The starting design was a 120-residue nanobody against a FeoA-like domain protein (ferrous iron transporter family) from Chloroflexota.

Target: MVLIDAECGQSVRIISYTGGHGVISKLRQLSLMPGDSVQIVKKAPLRGPVLIESQGRSVALGRGIAARVQVEVI

Starting nanobody: QVQLQESGGGLVQAGGSLRLSCAASGSIFINLPIGWYRQAPGKQRELLASITYLGRTNYADSVKDRFTISRDNAKNTVYLQINSLKPEDTAVYYCNSVVLSYDYGRLDYWGQGTQVTVSS

Numbering is sequential along each chain and follows no antibody scheme. All structures and outcomes here were computed, and none was measured.

In CDR1, binder Ile28 and Phe29 rested around target Ala44, with Phe29 also reaching Lys42, Pro49 and Leu51. In CDR2, binder Thr52, Tyr53 and Leu54 covered target Gln39, Val41 and Glu53. In CDR3, binder Leu100 and Tyr102 paired backbone to backbone with the target strand at Ser58 and Ala60, and Tyr102 extended toward the neighboring helices.

## Design 1

The combination p.Pro33Asp/p.Thr52Val/p.Leu54Gly was evaluated, and the predicted effect on binding was strongly unfavorable. Binder Pro33 had touched target Ser58, Thr52 had hydrogen-bonded to Glu53, and Leu54 had leaned on Gln39 and Glu53. The variant could not be placed reliably. It added an acid near target Glu53 while removing a hydroxyl and a leucine side chain, and any of these may have hurt.

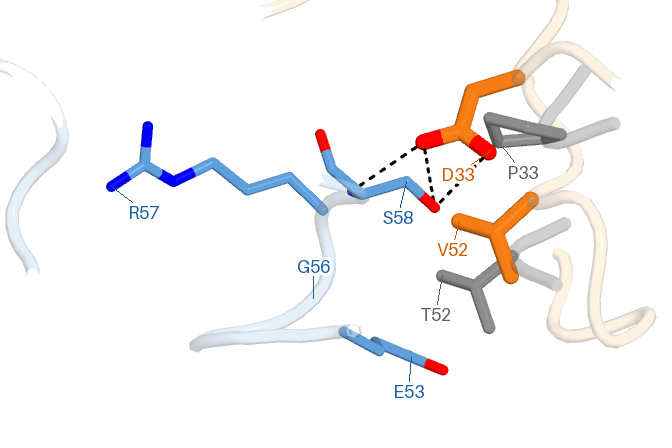
Binder p.Pro33Asp/p.Thr52Val near target Glu53 and Ser58, with old side chains gray, new ones orange and target residues blue. Here and below, any dashes link polar atoms that lie close in one sampled model; the text follows the consensus of the predictions, so the two can differ.

## Design 2

With p.Thr52Asp/p.Tyr102Gln, the nanobody was predicted to bind far more loosely than the running best. No dependable binding mode emerged. Binder Tyr102 had lain against target Lys26, Leu27, Leu30, Leu61 and Ile65, a largely hydrophobic patch that glutamine would cover poorly. Asp52 may also have been repelled by target Glu53.

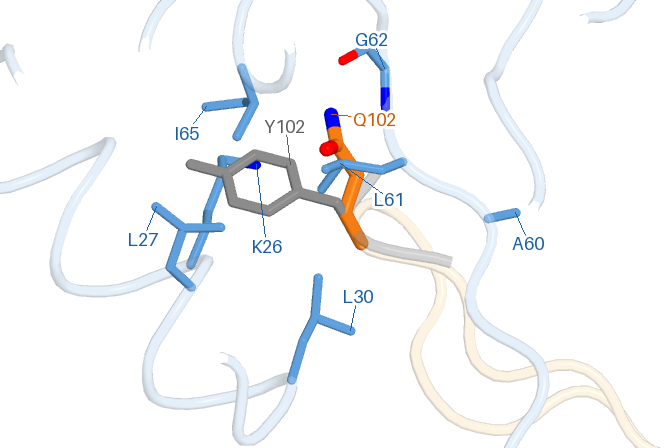
Binder p.Tyr102Gln with target Lys26, Leu27, Leu30, Leu61 and Ile65.

## Design 3

The predicted affinity with p.Leu100His roughly equaled that of the running best, so the edit was not kept. Binder His100 retained the backbone bonds to target Ser58 and Ala60 and traded contact with Val59 for a hydrogen bond to Arg57. The strand pairing probably mattered more than the choice between these side chains.

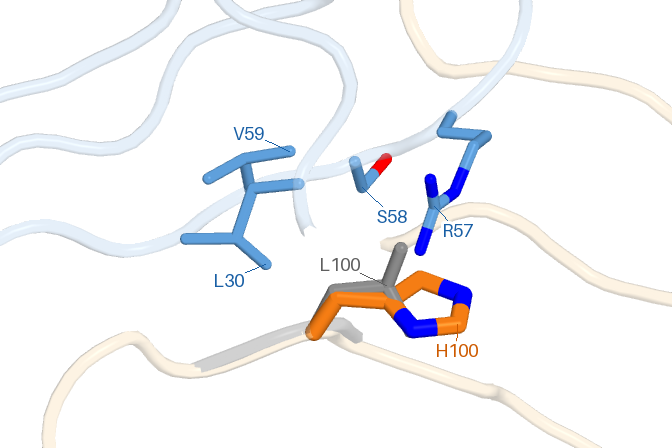
Binder p.Leu100His beside target Arg57, Ser58 and Val59.

## Design 4

For p.Phe29Met/p.Tyr102Leu, the computed verdict was strongly unfavorable. The binder lost the ring that lay over target Pro49 and Leu51 and the one beside Leu27 and Leu30, and its position became uncertain. Both replacements were hydrophobic, which suggested that size or shape mattered at one or both sites.

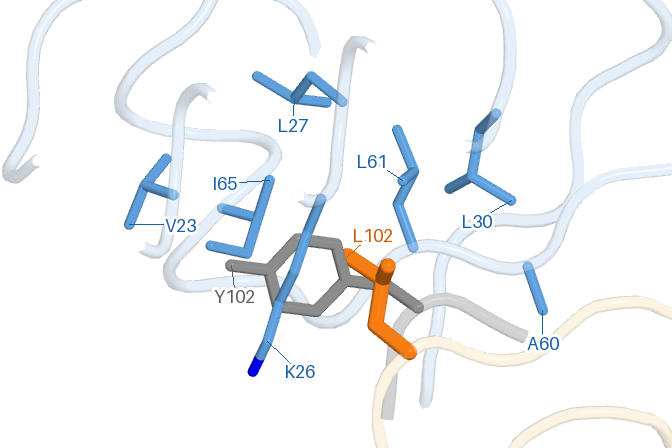
Binder p.Tyr102Leu among target Leu27, Leu30, Leu61 and Ile65.

## Design 5

The edits p.Ile30Lys/p.Ser101Gln/p.Tyr102Val gave a far looser predicted binder than the running best. No credible complex was obtained. Binder Ile30 and Ser101 had only grazed target Lys42 and Ala60, so the likeliest cause was valine's short reach at 102, although a new lysine near target Lys42 could have contributed.

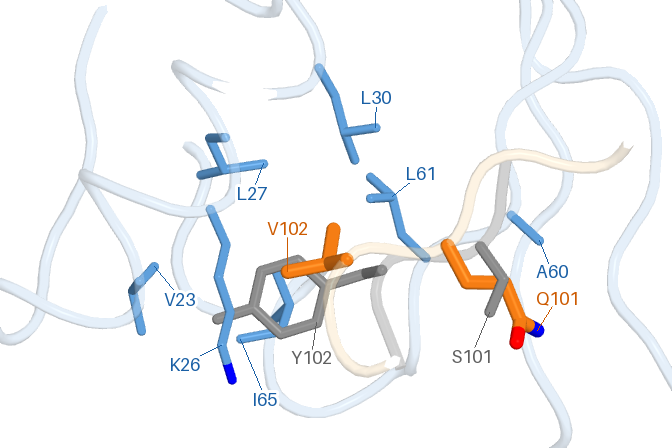
Binder p.Ser101Gln/p.Tyr102Val with target Lys26, Leu30, Ala60 and Leu61.

## Design 6

The modelled affinity with p.Tyr102Asp trailed that of the running best. Binder Asp102 still paired with target Ala60, touched Leu61 and Ile65, and gained a hydrogen bond to the Gly62 backbone. However, the contacts with target Lys26, Leu27 and Leu30 disappeared. This lone edit showed that tyrosine contributed, probably by covering that helix.

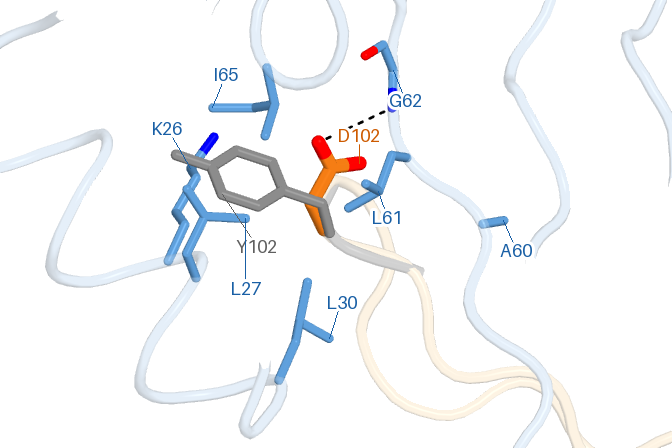
Binder p.Tyr102Asp with target Lys26, Leu27, Leu30 and Gly62.

## Design 7

The pair p.Tyr53Ser/p.Val98His was predicted to be neutral for binding and was not carried forward. Binder Ser53 still met target Val41, and His98, like the valine, merely brushed Ser58. The ring at 53 appeared dispensable, at least in this combination.

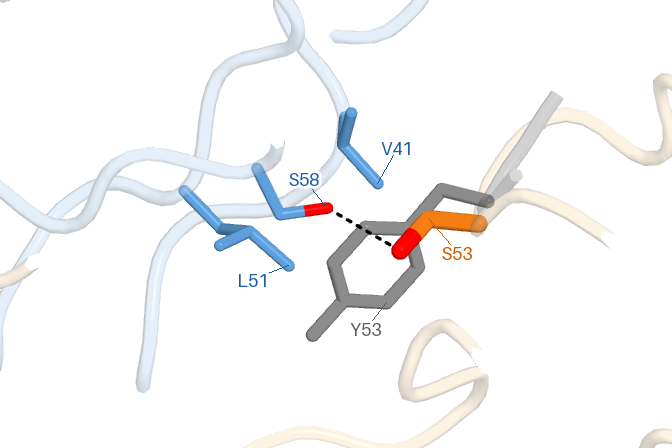
Binder p.Tyr53Ser with target Val41, Leu51 and Ser58.

## Design 8

With p.Leu54Phe, the nanobody was predicted to bind more tightly, and it became the running best. Binder Phe54 kept leucine's contacts with target Gln39 and Glu53 and spread onto Gly9, Ile40 and Val41. A broad, flat ring apparently suited this strand surface, enough to outweigh binder Phe29 losing touch with target Lys42 and Ala44.

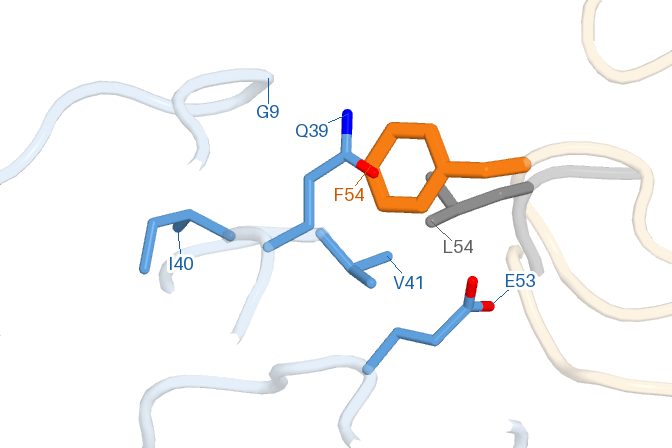
Binder p.Leu54Phe against target Gly9, Gln39, Ile40, Val41 and Glu53.

## Design 9

On the Phe54 background, the expected affinity with p.Leu100His about matched the running best, and leucine stayed. Binder His100 again preserved the strand pairing and lost target Val59. This time it lay against Arg57 without a hydrogen bond, so that bond seemed incidental.

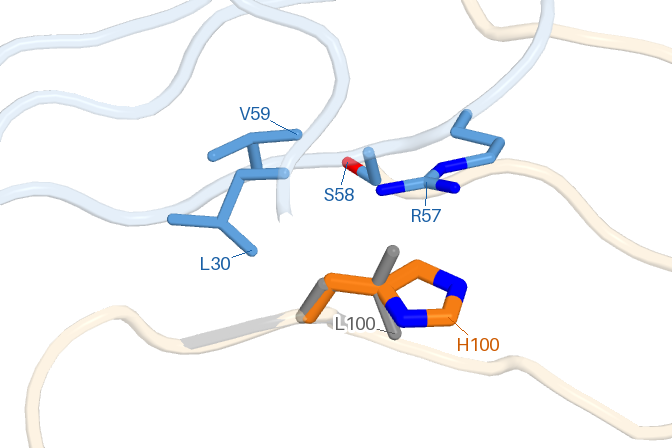
Binder p.Leu100His with target Leu30, Arg57 and Val59.

## Design 10

The predicted effect of p.Tyr53Pro/p.Ser101Leu/p.Asp103Tyr was strongly unfavorable. The nanobody found no convincing position. In the running best, the backbone of binder Tyr53 hydrogen-bonded to target Glu53, and proline lacks the amide hydrogen for that. Binder Ser101 and Asp103 had only skimmed target Ala60 and Gly62, but their bulkier replacements could also have disturbed CDR3.

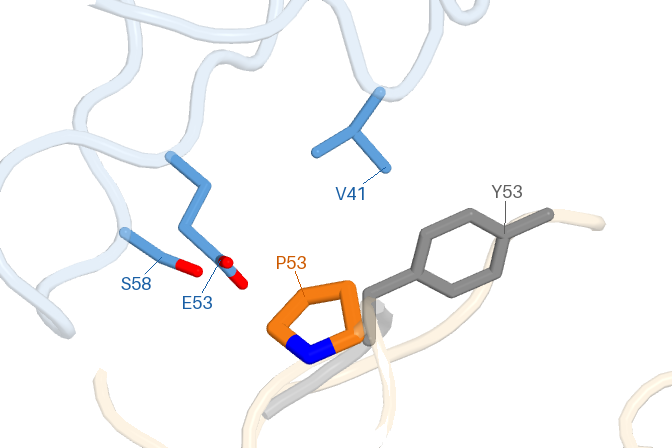
Binder p.Tyr53Pro, overlaid on the earlier design's pose, near target Val41 and Glu53.

## Design 11

The set p.Asn31Asp/p.Leu100His/p.Ser101Asp produced a tighter predicted binder, and all three edits entered the running best. Binder Asn31 had been on the fringe of the interface, whereas Asp31 formed a salt bridge with target Lys42. His100 hydrogen-bonded to target Arg57, and Asp101 remained marginal beside Ala60. Binder Leu32 and Val99 also settled against target Leu51 and Ser58, respectively. Since His100 alone had been neutral, the salt bridge was an attractive explanation, but it was never isolated.

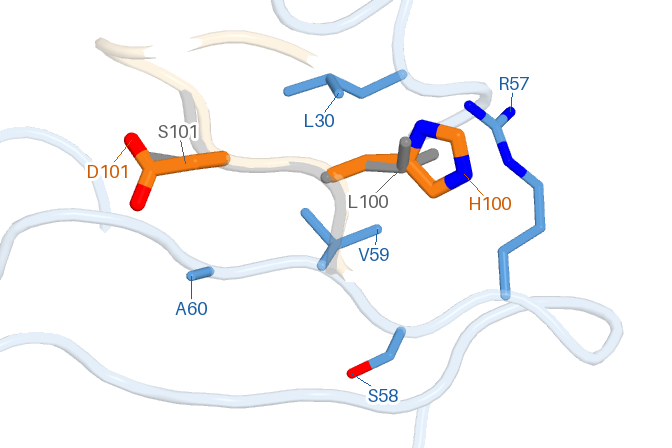
Binder p.Leu100His/p.Ser101Asp along target Arg57, Ser58, Val59 and Ala60.

## Design 12

The computed affinity with p.Tyr53Phe/p.Phe54Pro fell far below that of the running best. Binder Pro54 only glanced off target Gln39 and Glu53, and Phe53 scarcely reached Val41. Binder residues 52 and 53 both lost their hydrogen bonds to target Glu53, and Val99 left Ser58. Proline probably removed the ring's coverage and distorted CDR2, though the edits were not separated.

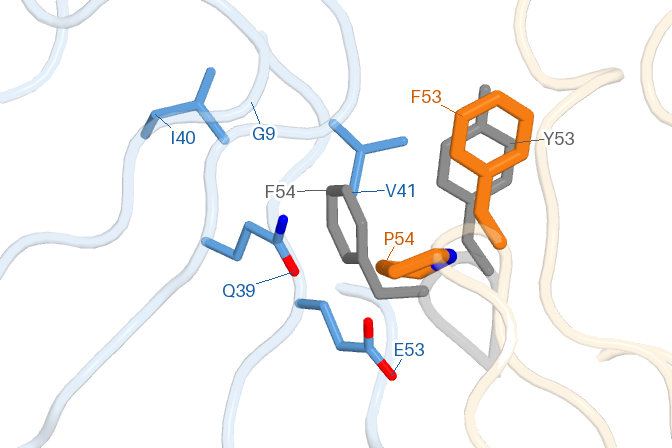
Binder p.Tyr53Phe/p.Phe54Pro with target Gln39, Val41 and Glu53.

## Design 13

For p.Phe29Val/p.Asp31Pro/p.Tyr102Asn, the prediction was strongly unfavorable. No trustworthy pose remained. The edits shrank binder Phe29, then against target Leu51 and Ala60, removed the charge paired with target Lys42, and replaced the tyrosine on the helical patch. The damage could not be assigned to any one of them.

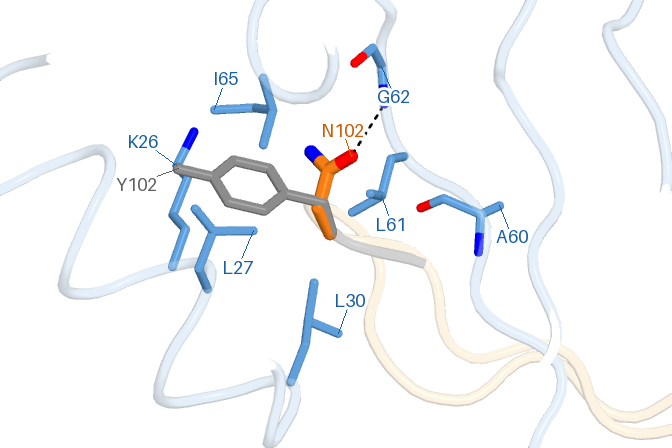
Binder p.Tyr102Asn with target Lys26, Leu27, Leu30 and Ile65.

## Design 14

With p.Val99Leu/p.Leu107Tyr, the nanobody was predicted to bind more tightly and took over as the running best. Binder Leu99 touched target Ser58 just as valine had, and neither residue at 107 made lasting target contact. Elsewhere, binder Ile28 gained a backbone hydrogen bond to target Lys42, and His100 reached Val59. The edited residues' own contacts did not explain the gain, which may have come from a subtle reseating of the loops.

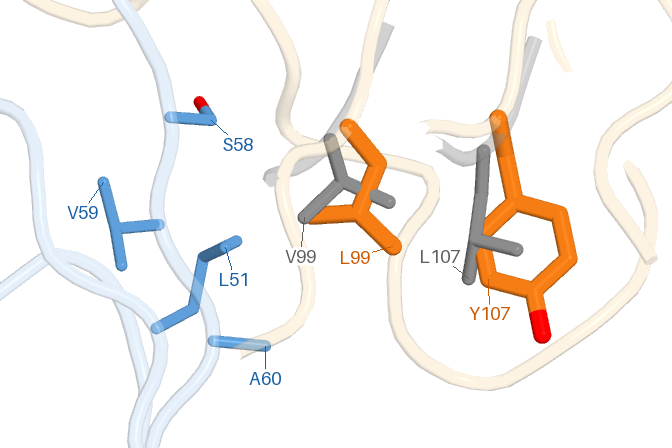
Binder p.Val99Leu/p.Leu107Tyr, shown with target Leu51, Ser58, Val59 and Ala60.

## Design 15

The modelled affinity with p.Thr52Ser was about level with the running best, and threonine was retained. Binder Ser52 gave up the hydrogen bond to target Glu53 and the contact with Gly56. Binder Phe54 also lost target Ile40, while Pro33 moved against Glu53. The hydrogen bond was therefore apparently not essential.

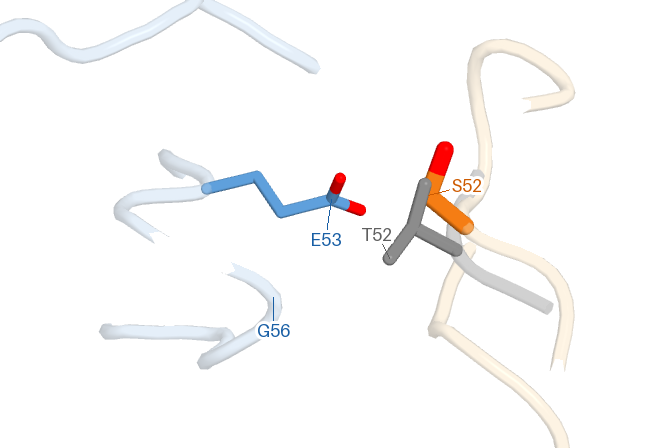
Binder p.Thr52Ser beside target Glu53 and Gly56.

## Design 16

The predicted effect of p.Pro33Asp/p.Asp103Thr was strongly unfavorable. The complex could not be modelled with confidence, although binder Pro33 had only lightly touched target Glu53, Gly56 and Ser58, and Asp103 had just brushed Lys26. Asp33 had also featured in design 1, which pointed toward repulsion from target Glu53 or an altered CDR1 shape, but it was never tried alone.

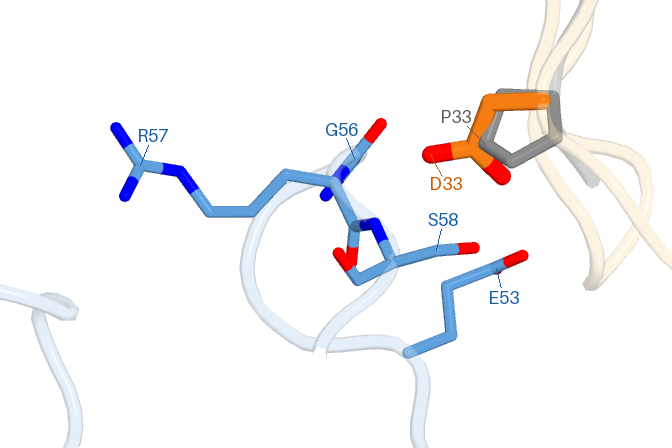
Binder p.Pro33Asp, overlaid on the earlier design's pose, near target Glu53, Gly56 and Ser58.

## The final design and what the predictions favored

Design 14 was the best overall, with a confidently modelled interface and far better predicted binding than the start. It carried p.Asn31Asp/p.Leu54Phe/p.Val99Leu/p.Leu100His/p.Ser101Asp/p.Leu107Tyr.

Final nanobody: QVQLQESGGGLVQAGGSLRLSCAASGSIFIDLPIGWYRQAPGKQRELLASITYFGRTNYADSVKDRFTISRDNAKNTVYLQINSLKPEDTAVYYCNSVLHDYDYGRYDYWGQGTQVTVSS

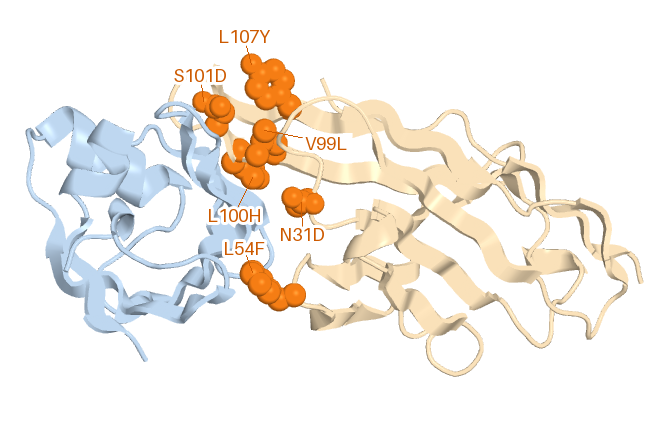
The whole final complex, with the target pale blue, the binder pale orange and side chains that differ from the start as orange spheres.

The predictions favored an aromatic ring at each of two binder positions: Tyr102 against target Lys26, Leu27, Leu30, Leu61 and Ile65, and Phe54 across Gly9 and Gln39 to Val41. These had the clearest support from single edits. The best design also kept CDR3 paired with the target backbone at Ser58 and Ala60, with either leucine or histidine tolerated at binder 100.

On weaker evidence, the predictions favored an acid at binder 31 facing target Lys42, Phe29 over target Pro49 and Leu51, and Leu99 together with Tyr107. Binder 52 accepted threonine or serine, and 53 tolerated serine in the one combination tried.

They disfavored every replacement tried for binder Tyr102. Proline at binder 53 or 54 and aspartate at 33 or 52, close to target Glu53, also looked worth avoiding, although these were seen only alongside other edits.